# Mutating a minibinder against an Acinetobacter DUF2513 protein

The target is a DUF2513 domain-containing protein from Acinetobacter.

Target sequence: MSDYNNNPAGAKQYVLDQIAQIENYEGPHFAIIDLIQDQVYGAIKAYSALGLFDYFEVDELAAKLSKAHWSATSNIINNNFN

Starting binder sequence: KLSPAERNVAIIELASAARKAASELAQVPPGAPATKKVLLEFAKAFLRKVEEQAKKVTNPELKSLLTESAETLRKVIEEKEKEN

Backbone model:
Amino acid sequence: MSDYNNNPAGAKQYVLDQIAQIENYEGPHFAIIDLIQDQVYGAIKAYSALGLFDYFEVDELAAKLSKAHWSATSNIINNNFN
Amino acid sequence: KLSPAERNVAIIELASAARKAASELAQVPPGAPATKKVLLEFAKAFLRKVEEQAKKVTNPELKSLLTESAETLRKVIEEKEKEN
């Protein structure tokens, strides 16, 4: 596990690395990517509560998370249904 | 690749994912335009995929499940697009 600085840049890198984990998921289960997505949303909210993200950064990171989740969802569909 | 039983489970999971997408889109707060834009794009593309699968499914209970989940998602998409 990588070390992350306890500052805005480190918090952002941690979130981005977790987002990549969703995007790179190669399994067949929507529940897995949903669980990771929930964990990442929780991290975003916690960092925001600590003052490391402002509201605009939260929206940007949530959008990136949603896009990665969509990509993983599409992969599951393509692998399971043609 | 998938057995018939595994495919049926995957269909049930697809319907659940469609309902989750509807819930996520419905819950986007005011002032989150980047998230709203991405979720609308996702939801529309996902709806098309769910509808395509509903046409292919022959089991009437599973077909009904997918069709109902697609309708739920469609309604939320329409409501969110009217918010401007």

All structures here, and all judgments of whether a mutation strengthens, weakens or maintains binding, are computed rather than measured.

## The binder's loop and flanking helices

In the starting binder, loop residue Ala32 grazes the target's Tyr55 and Asp59, while Lys49 in helix 2 rests on target Ile77. Is predicted binding up, down or flat after Ala32→Ile and Lys49→Leu?

Far down. The model cannot place this design reliably on the target, so there are no new contacts to interpret, and neither mutation can be blamed alone. The starting design remains the parent.

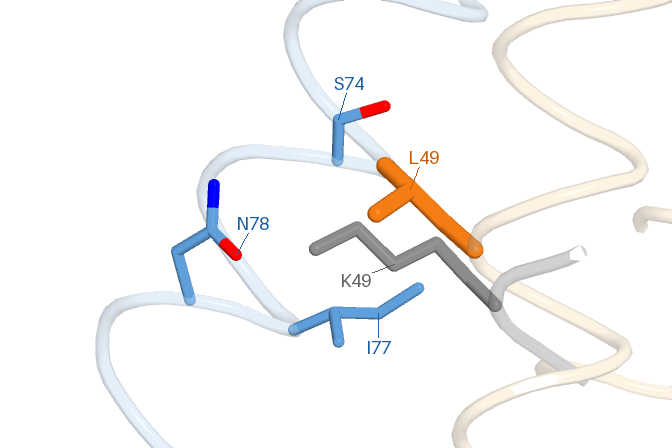
Lys49→Leu near target Ser74, Ile77 and Asn78, with the old side chain gray, the new one orange and target residues blue. These views use one predicted model apiece and draw its polar contacts as dashes; the text goes by what most predictions agree on, which may be fewer bonds.

The binder's Gly31 makes a backbone hydrogen bond to target Tyr55, and Phe42 in helix 2 lies against target Trp70 and Thr73. Would Gly31→Ser with Phe42→Gln be expected to make binding worse or better?

Worse. Ser31 keeps the hydrogen bond and adds packing against Tyr55. Gln42 holds Trp70 but loses Thr73, while binder Phe46 gains contact with Trp70. Trading an aromatic ring for a polar amide may be the cost, though this pair cannot establish that.

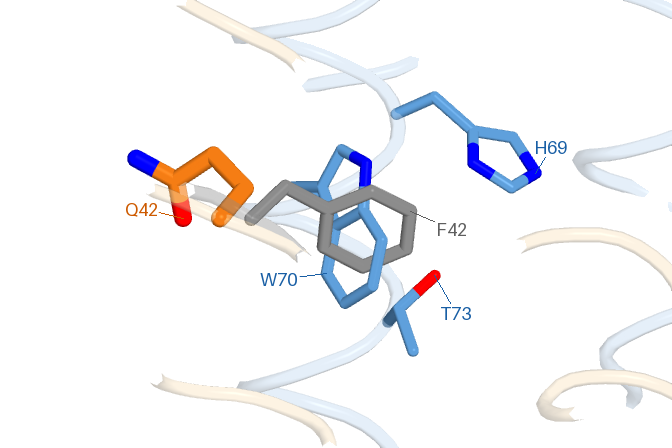
Phe42→Gln beside target His69, Trp70 and Thr73.

Ala10, in the binder's helix 1, touches target Phe81. Does Ala10→Val make a better or a worse predicted binder?

A worse one. Valine still meets Phe81, so the contacts leave the drop unexplained. Its branching may suit this stretch of helix less well than alanine's lone methyl group.

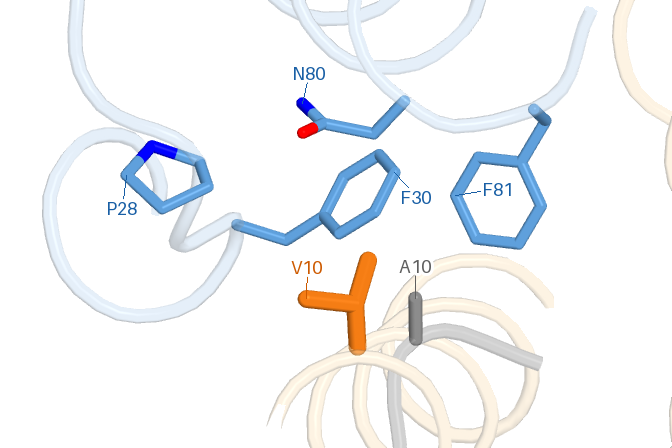
Ala10→Val among target Pro28, Phe30, Asn80 and Phe81.

The parent still has Phe42 against target Trp70 and Thr73. Up, down or flat: where does modelled binding go after Phe42→Trp?

Down. Tryptophan keeps Trp70 and loses Thr73, as glutamine did, and binder Phe46 again picks up Trp70. Aromatic character alone seems insufficient; the smaller phenyl ring probably fits better across both target residues.

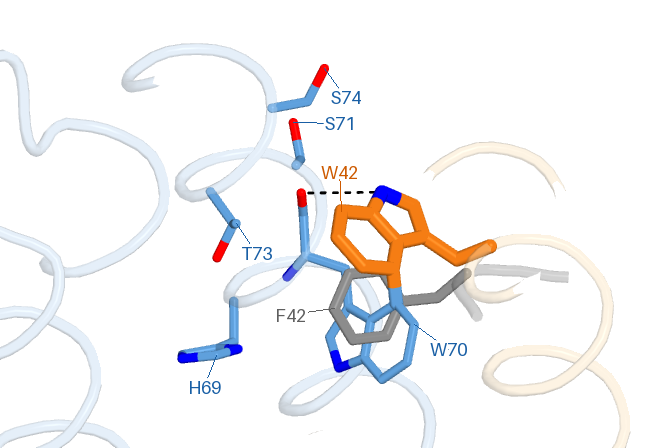
Phe42→Trp with target His69, Trp70, Thr73 and nearby serines.

Would Phe42→Gln alone, replacing that same ring on target Trp70 and Thr73, make predicted binding worse or better?

Worse, and no dependable bound arrangement emerges. Glutamine is therefore unfavorable even without the loop mutation, which supports the inference that this site prefers phenylalanine's shape and nonpolar surface.

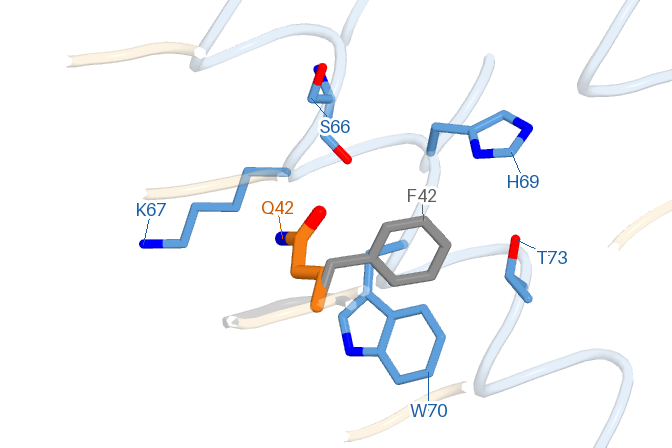
Phe42→Gln near target Ser66, Lys67, His69, Trp70 and Thr73.

Back in the binder's loop, Gly31 hydrogen-bonds through its backbone to target Tyr55, and Ala32 only brushes target Tyr55 and Asp59. Do Gly31→Asp and Ala32→Met yield a better or a worse binder in the model?

A far better one, and this design becomes the parent. Asp31 has no lasting target contact, but Met32 packs against Asp59, and binder Phe46 gains target Trp70. Methionine's long, flexible chain plausibly covers surface that alanine hardly reaches, while aspartate might restrain the loop. Their contributions cannot be separated.

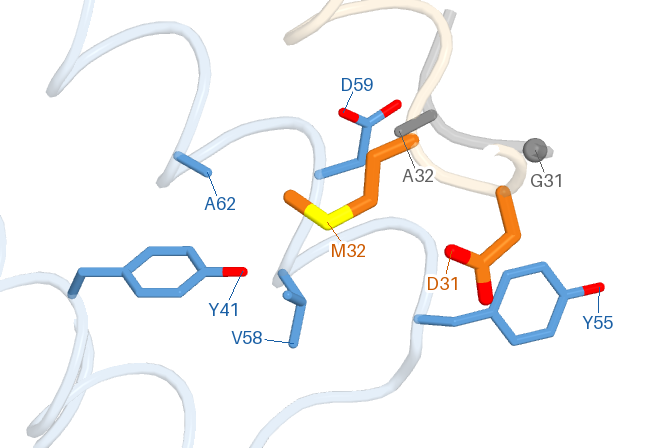
Gly31→Asp and Ala32→Met with target Tyr41, Tyr55, Val58, Asp59 and Ala62.

## Around the target's Trp70 and Ile77

Ala43, in the binder's helix 2, makes no consistent contact with the target. Is computed binding up, down or flat after Ala43→Met?

Down. Met43 reaches target Trp70, binder Arg7 meets target Phe81, and binder Glu24 leaves the like-charged target Asp38 to hydrogen-bond with target Gln37 and Trp70. Binder Thr35, however, loses its packing on target Ala62. These mostly attractive changes do not explain the decline, though the added bulk may shift how the binder sits.

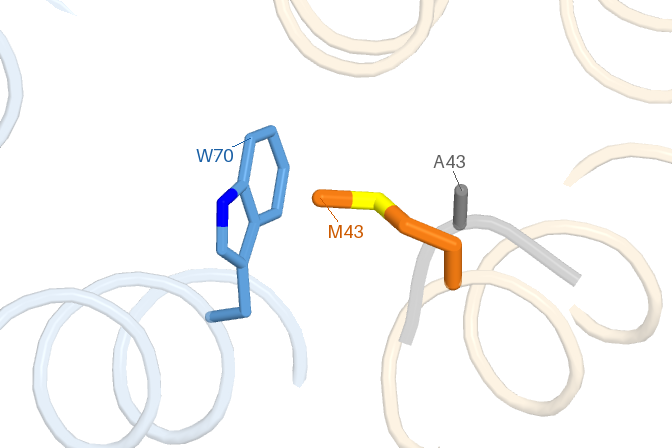
Ala43→Met beside target Trp70.

The binder's Leu14, in helix 1, nestles against target Phe30, Ile77 and Phe81. Hypothetically, would Leu14→Tyr make binding worse or better?

Neither, by prediction, so leucine stays. Tyrosine touches the same residues, suggesting room for a larger side chain. Elsewhere, binder Glu24 gains a hydrogen bond to target Gln37, and binder Glu41 replaces Phe46 as a partner of target Trp70.

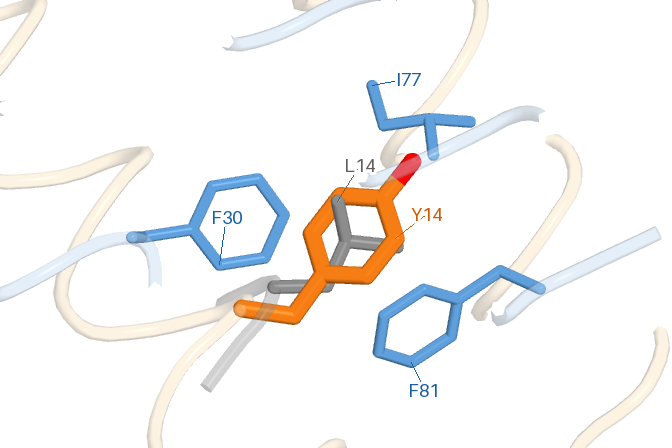
Leu14→Tyr with target Phe30, Ile77 and Phe81.

Phe46, in the binder's helix 2, contacts target Trp70, Thr73 and Ile77. How would you assess Phe46→Leu: a better or a worse predicted binder?

A better binder, and the new parent. Leu46 merely skims Ile77, binder Glu41 gains packing on Trp70, and binder Leu14 loses target Phe30. The contacts offer no clear explanation. Perhaps a smaller hydrophobic side chain lets the helices settle with less strain.

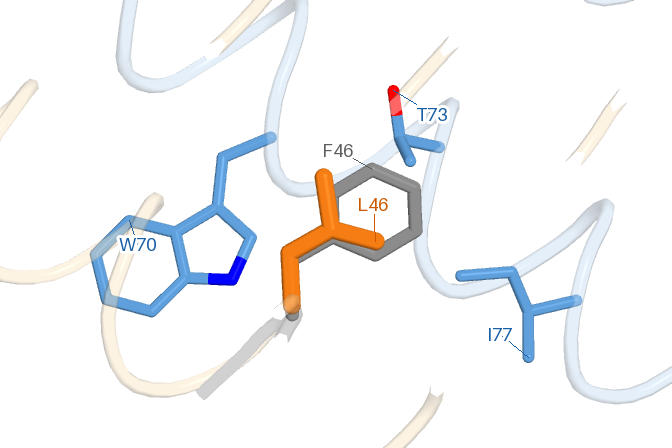
Phe46→Leu near target Trp70, Thr73 and Ile77.

## Early helix 2, helix 1 and the N-terminus

The binder's Val38, early in helix 2, sits against target Ala63, Ser66 and Lys67. Does Val38→Met send predicted binding up, send it down or leave it flat?

Down. Methionine retains Ser66 and Lys67 but loses Ala63, and binder Glu41 comes off target Trp70. A long side chain may fit poorly where compact valine lets the two proteins approach closely.

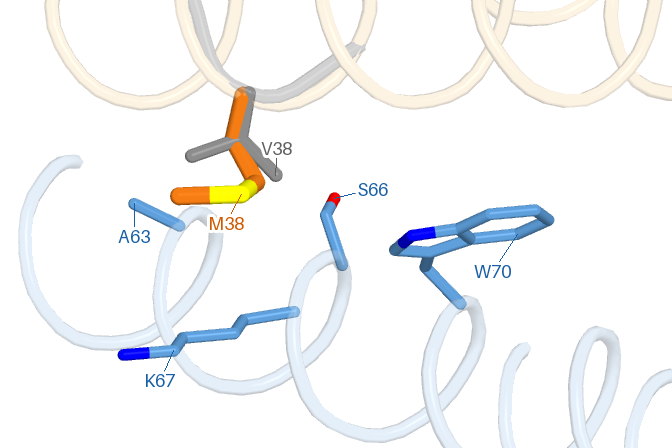
Val38→Met with target Ala63, Ser66, Lys67 and Trp70.

Lys1, at the binder's N-terminus, has no stable partner on the target. Would Lys1→His be expected to worsen or improve binding?

Neither, and the parent is kept. Histidine also finds no regular partner, as fits a position outside the interface.

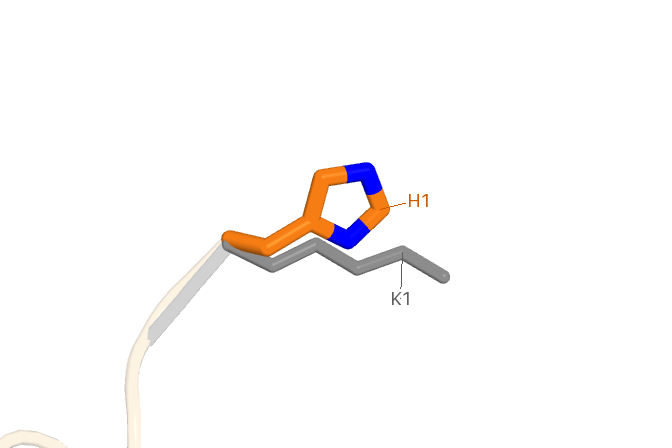
Lys1→His, with no target residue near enough to be drawn.

Val38→Phe puts a ring in place of the binder's valine on target Ala63, Ser66 and Lys67. Is the modelled result a better or a worse binder?

A far worse binder. Phenylalanine touches only Ala63, and binder Glu41 again loses target Trp70. The rigid ring is probably too bulky for this site, with effects reaching the next turn of the helix.

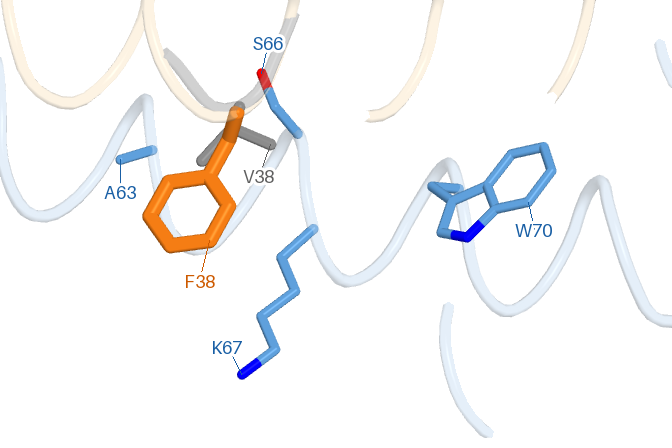
Val38→Phe beside target Ala63, Ser66, Lys67 and Trp70.

Val38→Glu brings a negative charge to the same binder position, facing target Ala63, Ser66 and Lys67. Is predicted binding up, down or flat?

Down. Glutamate packs against Ala63 and Lys67 but forms no salt bridge with the lysine. The Ser66 contact disappears, as does binder Glu41's contact with target Trp70. The design likely gives up valine's fit without a charge pair to compensate.

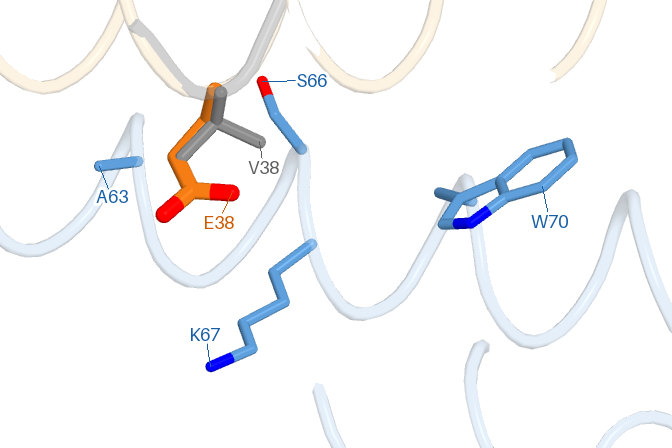
Val38→Glu near target Ala63, Ser66, Lys67 and Trp70.

In the parent's helix 1, Leu14 now touches target Ile77 and Phe81. Binder Lys20 lies against target Asp34, hydrogen-bonds to Gln37 and forms a salt bridge with Asp38. Would Leu14→Tyr with Lys20→Arg make computed binding worse or better?

Neither, and the mutations are not carried forward. Tyr14 keeps leucine's partners. Arg20 preserves lysine's interactions and adds a salt bridge to Asp34 and a hydrogen bond to its backbone. Binder Glu24 also trades its closeness to Asp38 for a hydrogen bond to Gln37. Extra polar bonds may bring little here because they compete with water.

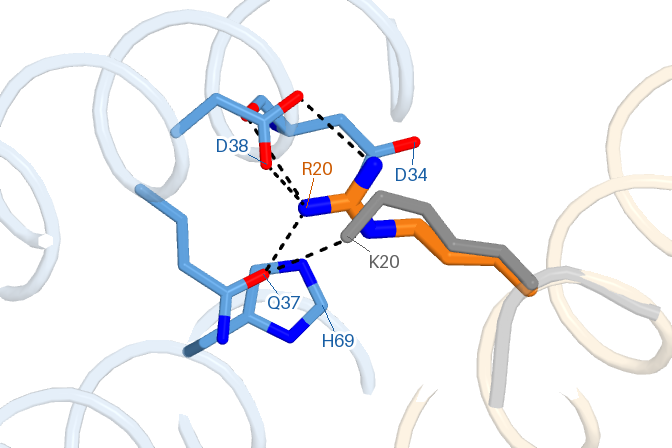
Lys20→Arg with target Asp34, Gln37, Asp38 and His69.

Val38→Ile adds one carbon to the binder side chain resting on target Ala63, Ser66 and Lys67. Would you expect a better or a worse binder?

Neither; predicted binding stays comparable, and valine is retained. Isoleucine keeps Ser66 and Lys67 but loses Ala63, while binder Leu14 regains target Phe30. Methionine had the same direct partners yet fared worse. Isoleucine, like valine, branches at the beta carbon, a shape that may help keep binder Glu41 on target Trp70.

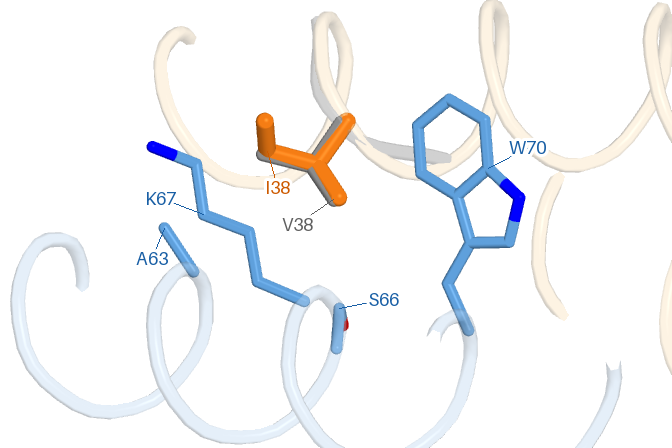
Val38→Ile among target Ala63, Ser66, Lys67 and Trp70.

The parent's Arg7, in helix 1, leans on target Phe81, and its Val38 meets target Ala63, Ser66 and Lys67. Up, down or flat: what is predicted for binding after Arg7→Asn and Val38→Leu?

Far down. Asn7 scarcely reaches Phe81, and Leu38 holds only Ala63. Binder Glu41 loses target Trp70 and binder Phe42 loses target His69, although binder Glu24 gains a hydrogen bond to target Gln37. Leucine lacks beta branching and repeats phenylalanine's contact pattern, which suggests a poor fit, but the shorter residue at position 7 may share the blame.

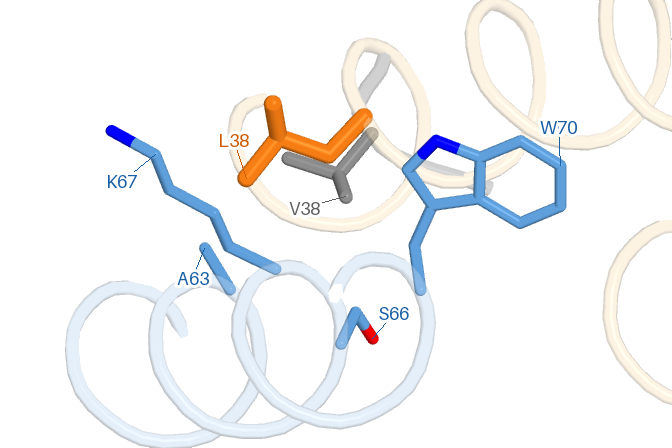
Val38→Leu with target Ala63, Ser66, Lys67 and Trp70.

## The whole interface

The best design carries Gly31→Asp, Ala32→Met and Phe46→Leu, and is predicted to bind far better than the starting binder.

Its sequence: KLSPAERNVAIIELASAARKAASELAQVPPDMPATKKVLLEFAKALLRKVEEQAKKVTNPELKSLLTESAETLRKVIEEKEKEN

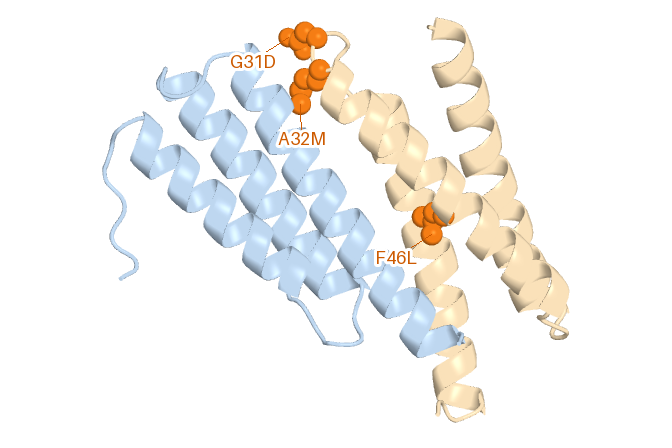
The final complex, with the target pale blue, the binder pale orange and side chains that differ from the start as orange spheres.

The predictions favor closely fitting nonpolar side chains along the binder's helix 2: valine or isoleucine at 38 against target Ser66 and Lys67, phenylalanine at 42 across target His69, Trp70 and Thr73, and leucine over phenylalanine at 46. In the loop they favor Asp31 together with Met32, which lies on target Val58 and Asp59. Binder Ala34 and Thr35 hydrogen-bond to that same aspartate, though neither is tested by mutation.

On helix 1, they favor alanine over valine at 10, beside target Phe81. They accept leucine or tyrosine at 14 against target Ile77 and Phe81, and a positive side chain at 20 facing target Asp34 and Asp38.

They argue against long, aromatic or acidic replacements at binder position 38, glutamine or tryptophan at 42, and methionine at 43, as well as the pairs Ile32 with Leu49 and Asn7 with Leu38. On this target, predicted binding appears to depend more on side-chain shape than on added contacts.